Mutations at the interface between a nanobody and a cupin domain protein

The target is a cupin domain-containing protein from Negativicutes: MIKRAGTFNEEIRPNMLGGKGEVKLMHLMEGGEFQGKGRLFSINTIKPGCSIGSHQHKGDVEAYYVLKGEATYYDNGERTILKPGDMAFTDNMQSHGIENEGTEDVEVLALILYA

The starting binder is a nanobody (VHH) of 126 residues: EVQLVESGGGLVQPGGSLRLSCAASGFTLDDDYMIHWVRRAPGKGEELVARLIIKVGNTYYADSVKGRFTISADISKNTAYLQMNSLRVEDTAVYYCARYDLYDNYGYYDDDDEHWGQGTLVTVSS

Structure prediction before any mutation:
């Protein structure tokens, strides 16, 4: 199966996980396509001033790969900057958050797998 | 109406065993859901103890219970179980069965579709 550009389901999440503003999720995979092994494979767009709140993964793991923009990233509370081509991995029982403190959109490829 | 009813708690000595049951109604255990056993000890937060995804046979255990606890289900009875062996005083808690959407992409059990039972008390004491 091939999914063509422009055909993906998109949704807007206000105050995602306690964050600021809105985050757009473009779902590359949905539902049964994960075969019970994951629950997220998306491109998340975070506009200036928007964020995904810091949260802990319990029984799952998440990767962010930065496609565009510079993101302020919180790795178990430790602040750092992610640039295009950087990847952050949050293991089971670890916490992370991501914020756009810049002036251009941030886009990340996000993947959540069950532990 | 979705319901989860826990049973099987009680008083047991250290080193003993208990089997908890979680009887489900209003959905089937092999749908696009996962079952959690969560415990809450006095003065402590919630701890995810075990998770079962029947549809794909995936299980998860907290490090504190690995090798001692086993999550399982009997689909014909629509009931999940937690077998607790080699019990320790620190396992004393109220144990809850909870249902979560398997493909919910929020990742943190704060969604309106979360369903919990009333809990069953396990006391491990000599």
């Amino acid at each position: 199966m091939i999914k063509r550009a422009g055909t993906f389901n998109e949704e807007i999440r206000p105050n995602m996980l306690g964050g600021k503003g809105e985050v757009k999720l473009m779902h590359l995979m949905e539902g049964g396509e994960f075969q019970g092994k994951g629950r997220l494979f998306s491109i998340n767009t975070i506009k200036p001033g928007c964020s995904i709140g810091s949260h802990q993964h319990k029984g799952d793991v998440e990767a962010y790969y930065v496609l565009k923009g510079e993101a302020t990233y919180y790795d178990n509370g430790e602040r750092t900057i992610l640039k295009p081509g950087d990847m952050a991995f949050t293991d089971n029982m670890q916490s992370h958050g991501i914020e756009n403190e810049g002036t251009e959109d941030v886009e990340v490829l996000a993947l959540i797998l069950y532990a | 109406e979705v319901q989860l009813v826990e049973s099987g708690g009680g008083l047991v000595q250290p080193g003993g065993s208990l089997r908890l049951s979680c009887a489900a109604s209003g959905f089937t255990l092999d749908d696009d859901y996962m079952i959690h056993w969560v415990r809450r000890a006095p003065g402590k937060g919630e701890e995810l103890v075990a998770r079962l995804i029947i549809k794909v046979g995936n299980t998860y255990y907290a490090d504190s219970v690995k090798g001692r606890f086993t999550i399982s289900a009997d689909i014909s009875k629509n009931t999940a179980y937690l077998q607790m062996n080699s019990l320790r005083v620190e396992d004393t808690a109220v144990y809850y069965c909870a249902r979560y959407d398997l493909y919910d992409n929020y990742g943190y059990y704060d969604d309106d579709d979360e369903h919990w039972g009333q809990g069953t008390l396990v006391t491990v004491s000599s």

The site spans strands, loops and a short helical stretch of the target. Binder Met34 in CDR1, Arg51 and Ile53 in CDR2, and Leu102 in CDR3 gather around target Tyr114. Further along CDR3, Tyr103 lies against the target's Gly31 to Gly36 segment, and Tyr108 meets target Leu17, His55 and His57. Numbering runs sequentially along each chain, without an antibody scheme.

All structures and effects on binding are computed predictions, presumably reasonable but not measured. Each step applies mutations to the incumbent, the best binder so far.

In the first step, the I53V and Y106S variant is predicted to have reduced affinity. The shorter Val53 loses contact with target Tyr114. In CDR3, Tyr106's packing on target Arg13 gives way to backbone hydrogen bonds from binder Ser106 and Asn105, which apparently do not repay the losses. The starting design remains the incumbent.

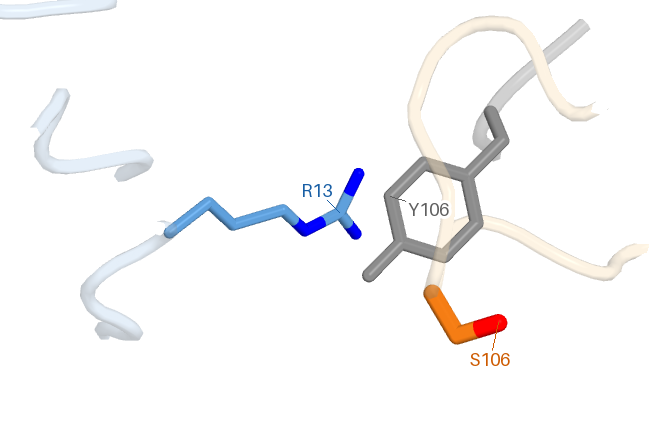
Y106S beside target Arg13, with the old binder laid onto the new pose, the old side chain gray, the new one orange and the target residue blue. Here and below, any dashes link polar atoms that lie close in one sampled model; the discussion ignores those that don't recur across predictions.

Assuming the binder acquires I53V and N105A, the complex is expected to be about as stable as before. Val53 again falls short of target Tyr114. However, Ala105 makes a backbone hydrogen bond to target Arg39, which Asn105 only grazes, and binder Tyr106 gains target Met16 and Leu25. Gains and losses may cancel, and neither mutation is kept.

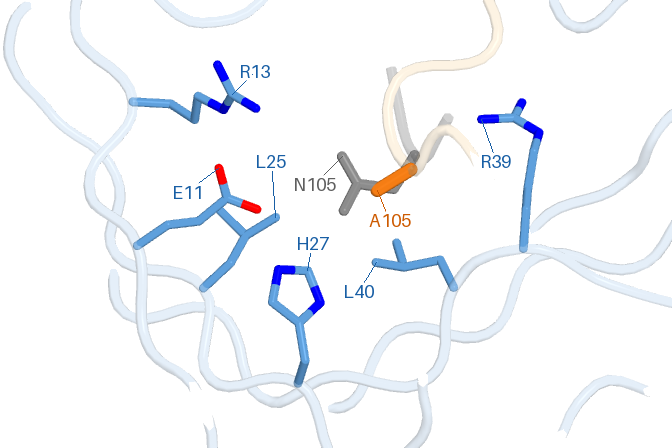
N105A among target Glu11, Arg13, Leu25, His27, Arg39 and Leu40.

Y103F with Y109W is a probable impairment, and a large one. In the incumbent, Tyr103 rests on target Gly31, Gly32, Phe34 and Gly36 and hydrogen bonds to the Gly36 backbone, while binder Tyr109 has no consistent partner. Phenylalanine lacks the hydroxyl for that bond, but the variant cannot be placed reliably, so the cause is uncertain. The incumbent stays.

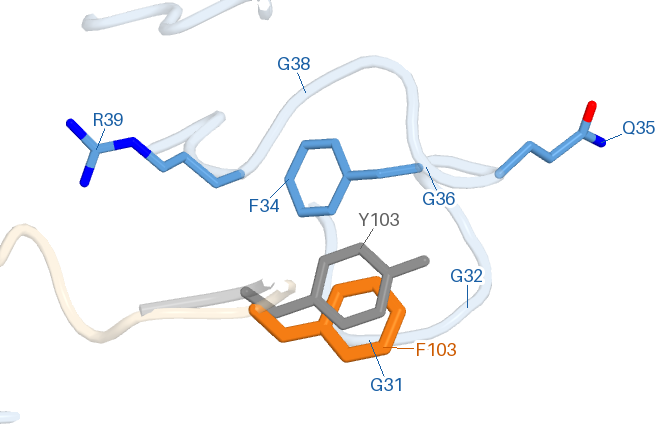
Y103F beside target Gly31, Gly32, Phe34 and Gly36.

For binding to the target, N105A with Y106S is predicted to be beneficial. The Ala105 backbone again bonds to target Arg39, and Ser106 hydrogen bonds to target Arg13 where tyrosine packed. Binder Asp104 gains a salt bridge with that Arg13, and binder Tyr108 meets target Lys58. Each mutation fared less well alongside I53V, suggesting that shortening Ile53 carries a cost. This variant becomes the incumbent.

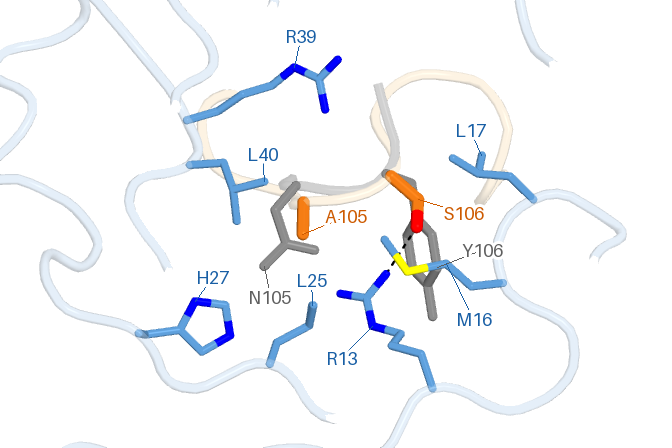
Y106S and N105A near target Arg13, Met16, His27 and Arg39.

The binding outlook for Y103Q with Y109W is likely very negative. Gln103 bonds to the backbone of target Gly32 but gives up the ring's packing. Tyr109, which in this incumbent lies against target Leu17 and His55, becomes a tryptophan that only brushes target Arg13 and Leu17. The binder shifts, losing its Asp104 salt bridge and the bond from Leu102 to target Tyr114. Both mutations are dropped.

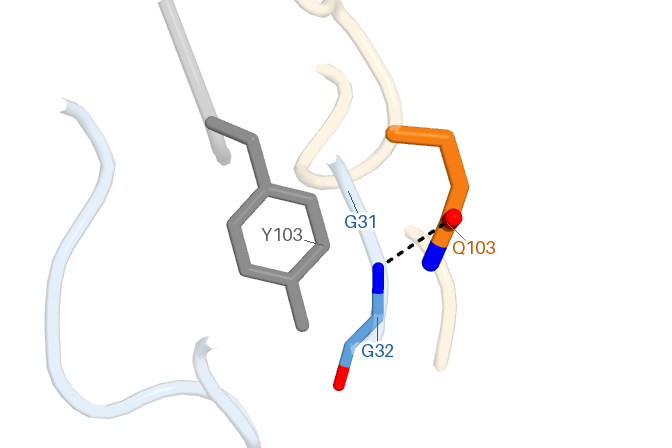
Y103Q near target Gly31 and Gly32, with the old binder laid onto the new pose.

For the Y103L and D104E variant, the modelled strength of binding shrinks sharply. Leu103 retains only target Gly31. Glu104 keeps the negative charge but loses both the salt bridge with target Arg13 and the backbone bond to target Arg39, so charge alone seems insufficient here. The binder moves on the site, and the variant is set aside.

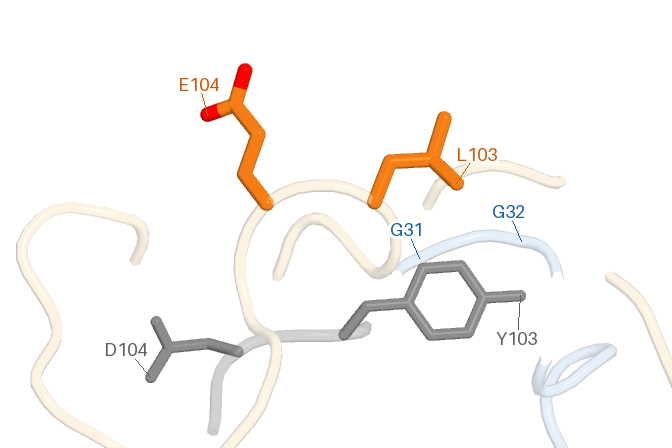
Y103L and D104E with target Gly31 and Gly32, the old binder overlaid on the new pose.

In complex with the target, the L102D and Y108F variant has greatly reduced predicted affinity. Leu102 packs against target Tyr114 and bonds to it through the backbone, so aspartate would put a charge beside an aromatic ring. Phe108 cannot make Tyr108's hydrogen bond to the backbone of target Gln56. Either could matter, but no dependable pose emerges. The incumbent holds.

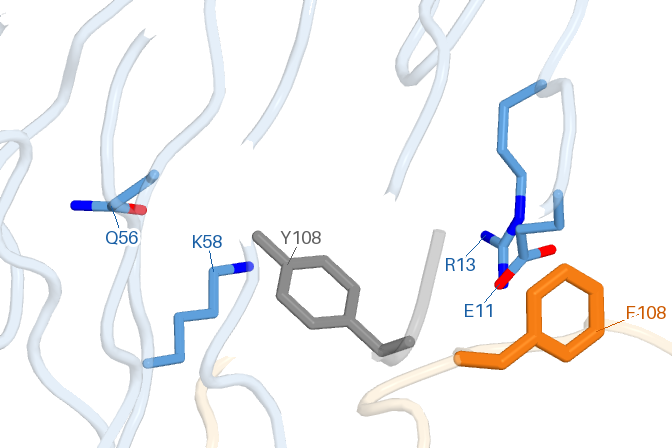
Y108F near target Glu11, Arg13, Gln56 and Lys58, with the variant laid onto the earlier pose.

If the binder takes on L102M and Y103K, the complex is expected to be far less stable. Met102 only skims target Tyr114, and Lys103 finds no lasting contact. The pose changes, detaching binder Asn58 from target Ala115 and binder Tyr60 from target Gly59. Flexible chains may fit these surfaces poorly, and neither is kept.

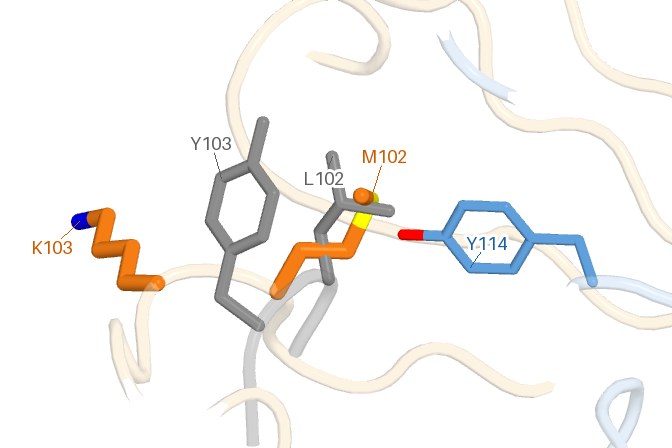
Y103K and L102M with target Tyr114, the old binder overlaid on the new pose.

D101P with D104P is a probable improvement. Position 101 remains marginal to target Tyr114, while Pro104 trades the salt bridge and backbone bond for packing on target Arg39. Binder Gly107 replaces Ala105 in bonding to that arginine, and binder Leu102 gains target Gly36. Binder Tyr108 leaves target Lys58 to sit among target Met16, Leu17, Leu25, Leu40 and Ile112, hydrogen bonding to Glu62. The prolines may stiffen CDR3 in a suitable shape, and both pass into the incumbent.

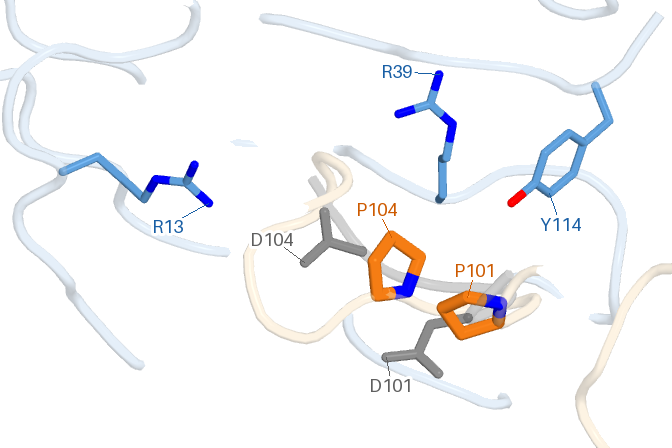
D104P and D101P with target Arg13, Arg39 and Tyr114.

For binding, Y103R with G107A is predicted to be highly detrimental. Arginine removes the ring that covers the target's glycine-rich segment, and alanine restricts the backbone where Gly107 bonds to target Arg39. With no trustworthy placement of the variant, these explanations remain tentative. The incumbent is unchanged.

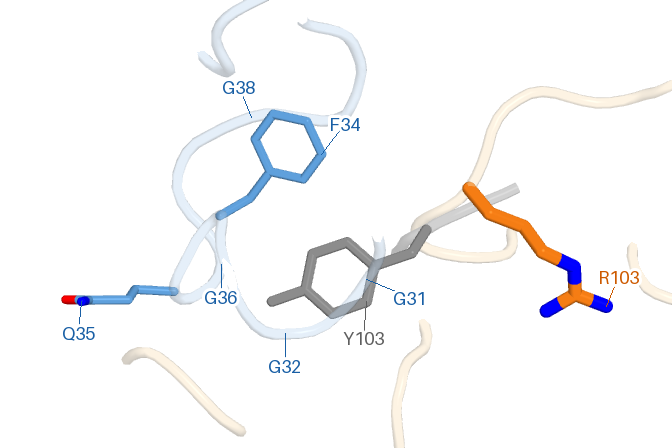
Y103R near target Gly31, Gly32, Phe34 and Gly36, with the variant laid onto the earlier pose.

V56Y with G107D has a likely negative binding outlook. In CDR2, Tyr56 adds target Gln35 to valine's contact with Gly36. Asp107 keeps the backbone bond and reaches target His27 and Leu40, but sits near the like charge of target Glu11. That repulsion, and packing lost by binder Leu48 and Tyr60, may outweigh the gains. The pair is discarded.

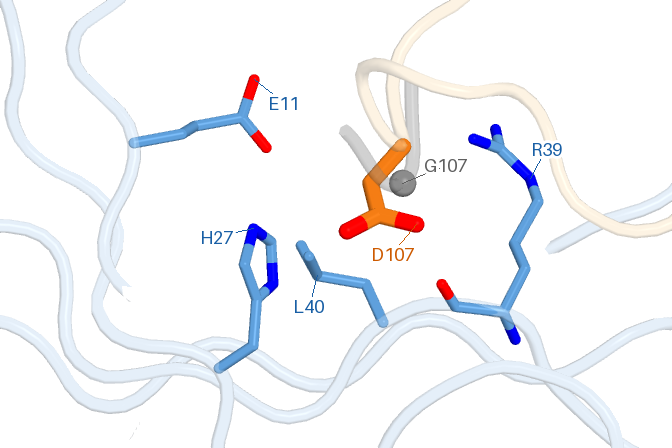
G107D among target Glu11, His27, Arg39 and Leu40.

With Y103L and G107W, computed binding strength falls steeply. Leu103 touches target Gly31 and Arg39 but lacks tyrosine's bond to target Gly36. Trp107 adds packing on target Met16, Leu25 and Leu40, possibly competing with binder Tyr108 for that surface, while binder Ser106 loses target Arg13. The incumbent stands.

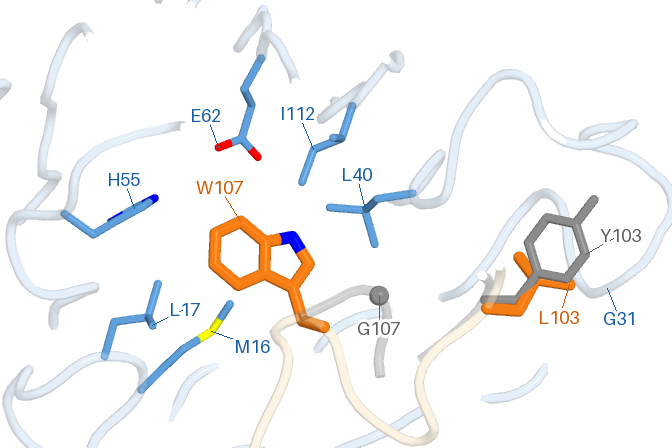
G107W and Y103L with target Met16, Leu17, Gly31 and Leu40.

The I53L and Y108L variant is modelled as affinity-reducing. Leu53 still meets target Tyr114, although binder Val56 loses target Gly36. Leu108 touches only target Arg13 and Met16, giving up most of tyrosine's hydrophobic pocket and the bond to target Glu62. Leucine is plausibly too short for this pocket, and neither mutation is retained.

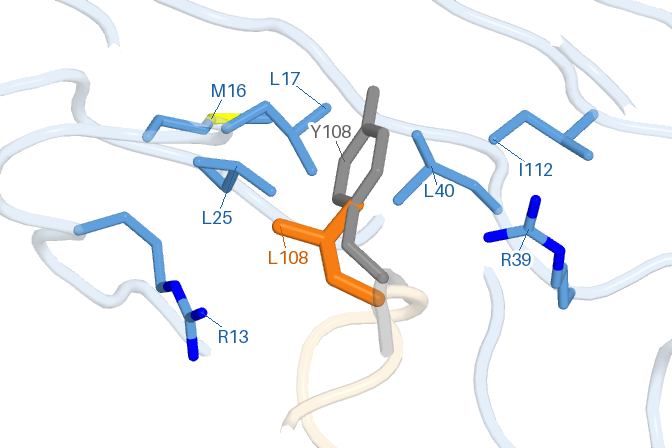
Y108L among target Arg13, Met16, Leu17, Leu25, Leu40 and Ile112.

Assuming the binder acquires M34V and V56I, the complex is predicted to be more stable. Val34 keeps the contact with target Tyr114, and Ile56 the one with target Gly36. The gains lie elsewhere: binder His36 packs on target Lys58, framework Glu46 forms a salt bridge with that lysine, and framework Leu48 reaches target Met93. Binder Tyr108 now also bonds to target Asn44 and Tyr64. A subtle reseating may outweigh the loss of Tyr60's packing on target Gly59 and Ser106's bond to target Arg13. This variant becomes the incumbent.

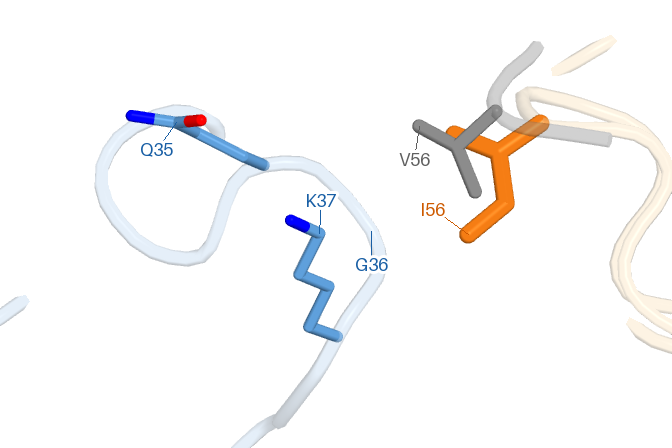
V56I beside target Gln35, Gly36 and Lys37.

V34S with R51V is a probable severe impairment. Small, polar Ser34 loses target Tyr114, and Val51 cannot supply arginine's hydrogen bonds to the backbone of target Gly59 and Ala115. Binder His36 also leaves target Lys58. The two mutations' effects cannot be separated, and both are dropped.

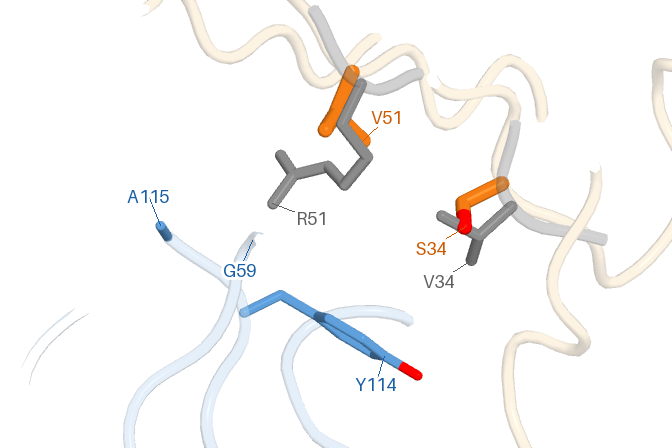
R51V and V34S with target Gly59, Tyr114 and Ala115.

For binding to the target, I53Q with Y108F is computed to be strongly detrimental. Gln53 exchanges packing on target Tyr114 for a bond to the target Gly36 backbone, and binder Val34 loses Tyr114 too. Phe108 keeps much of the hydrophobic pocket but has no hydroxyl for target Asn44, Glu62 and Tyr64. Both losses plausibly contribute, and the incumbent stays.

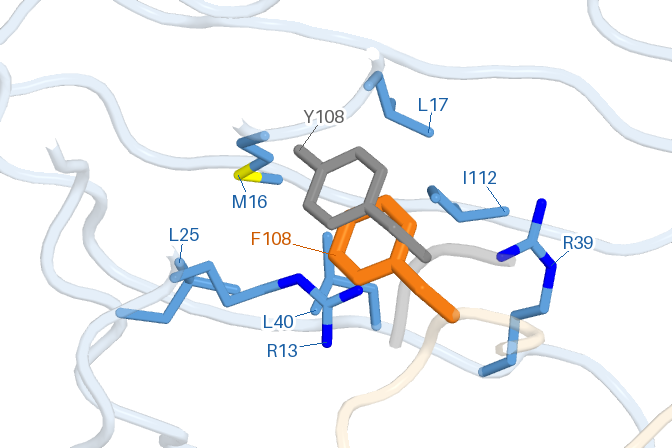
Y108F among target Arg13, Met16, Leu25, Leu40 and Ile112.

The outlook for Y33D with P104D is likely negative, by a wide margin. Position 33 in CDR1 has no consistent target contact before or after. Asp104 swaps proline's packing on target Arg39 for a backbone bond, without recovering its earlier salt bridge, and binder Tyr108 loses target Leu25 and Leu40. CDR3 may loosen, though the contacts leave any role of Y33D unexplained. Neither mutation is kept.

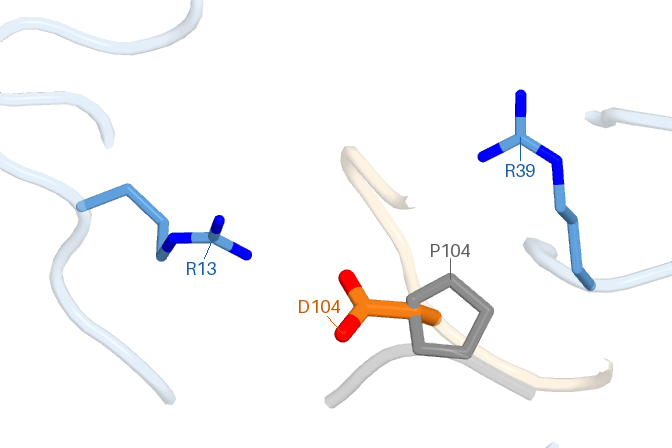
P104D beside target Arg13 and Arg39.

For the I56V and L102I variant, the expected strength of binding shrinks. Val56 still touches target Gly36, whereas Ile102 holds target Tyr114 but loses Gly36. Binder His36 and Leu48 also part from target Lys58 and Met93, respectively. Small differences in side-chain shape seem to affect seating, and the incumbent is retained.

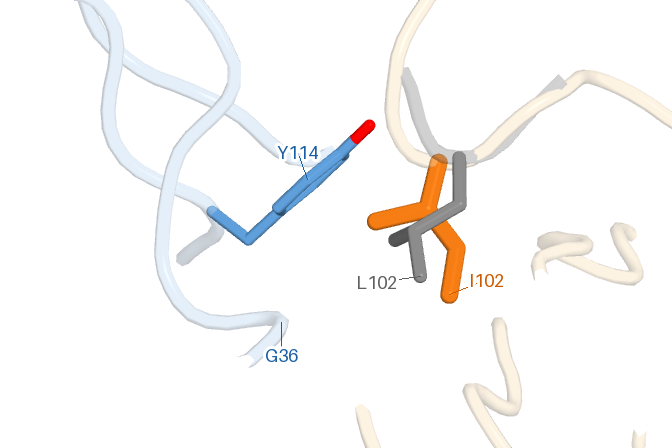
L102I with target Gly36 and Tyr114.

The best design carries M34V, V56I, D101P, D104P, N105A and Y106S. Its interface is modelled with confidence, and it is predicted to bind far better than the starting design.

Its sequence is: EVQLVESGGGLVQPGGSLRLSCAASGFTLDDDYVIHWVRRAPGKGEELVARLIIKIGNTYYADSVKGRFTISADISKNTAYLQMNSLRVEDTAVYYCARYPLYPASGYYDDDDEHWGQGTLVTVSS

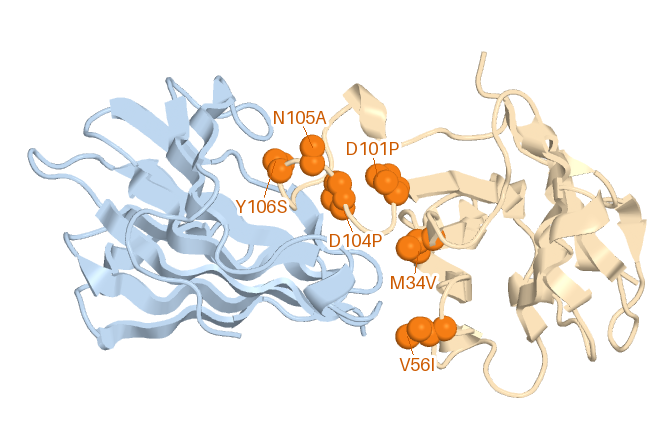
The whole final complex, with the target pale blue, the binder pale orange and side chains that differ from the start as orange spheres.

The predictions favor a binder anchored by tyrosines at 103 and 108, although paired mutations make each position's role an inference. Tyr103 offers a flat ring and a hydroxyl to the target's glycine-rich segment, and every variant replacing it fares far worse. Tyr108 fills a hydrophobic pocket while bonding to target Asn44, Glu62 and Tyr64. Around target Tyr114 and Gly36, the favored binder residues are aliphatic: Val34, Ile53, Ile56 and Leu102. Binder Arg51 supplies hydrogen bonds to the target backbone, while binder Glu46 and Asp110 pair with target Lys58 and Arg13.

Elsewhere in CDR3, the predictions favor prolines at 101 and 104 and small residues at 105 to 107, near target Arg13 and Arg39. They argue against removing either anchoring tyrosine's ring or hydroxyl, shortening Ile53, making positions 34, 53 or 102 polar, and placing bulk or negative charge at 107.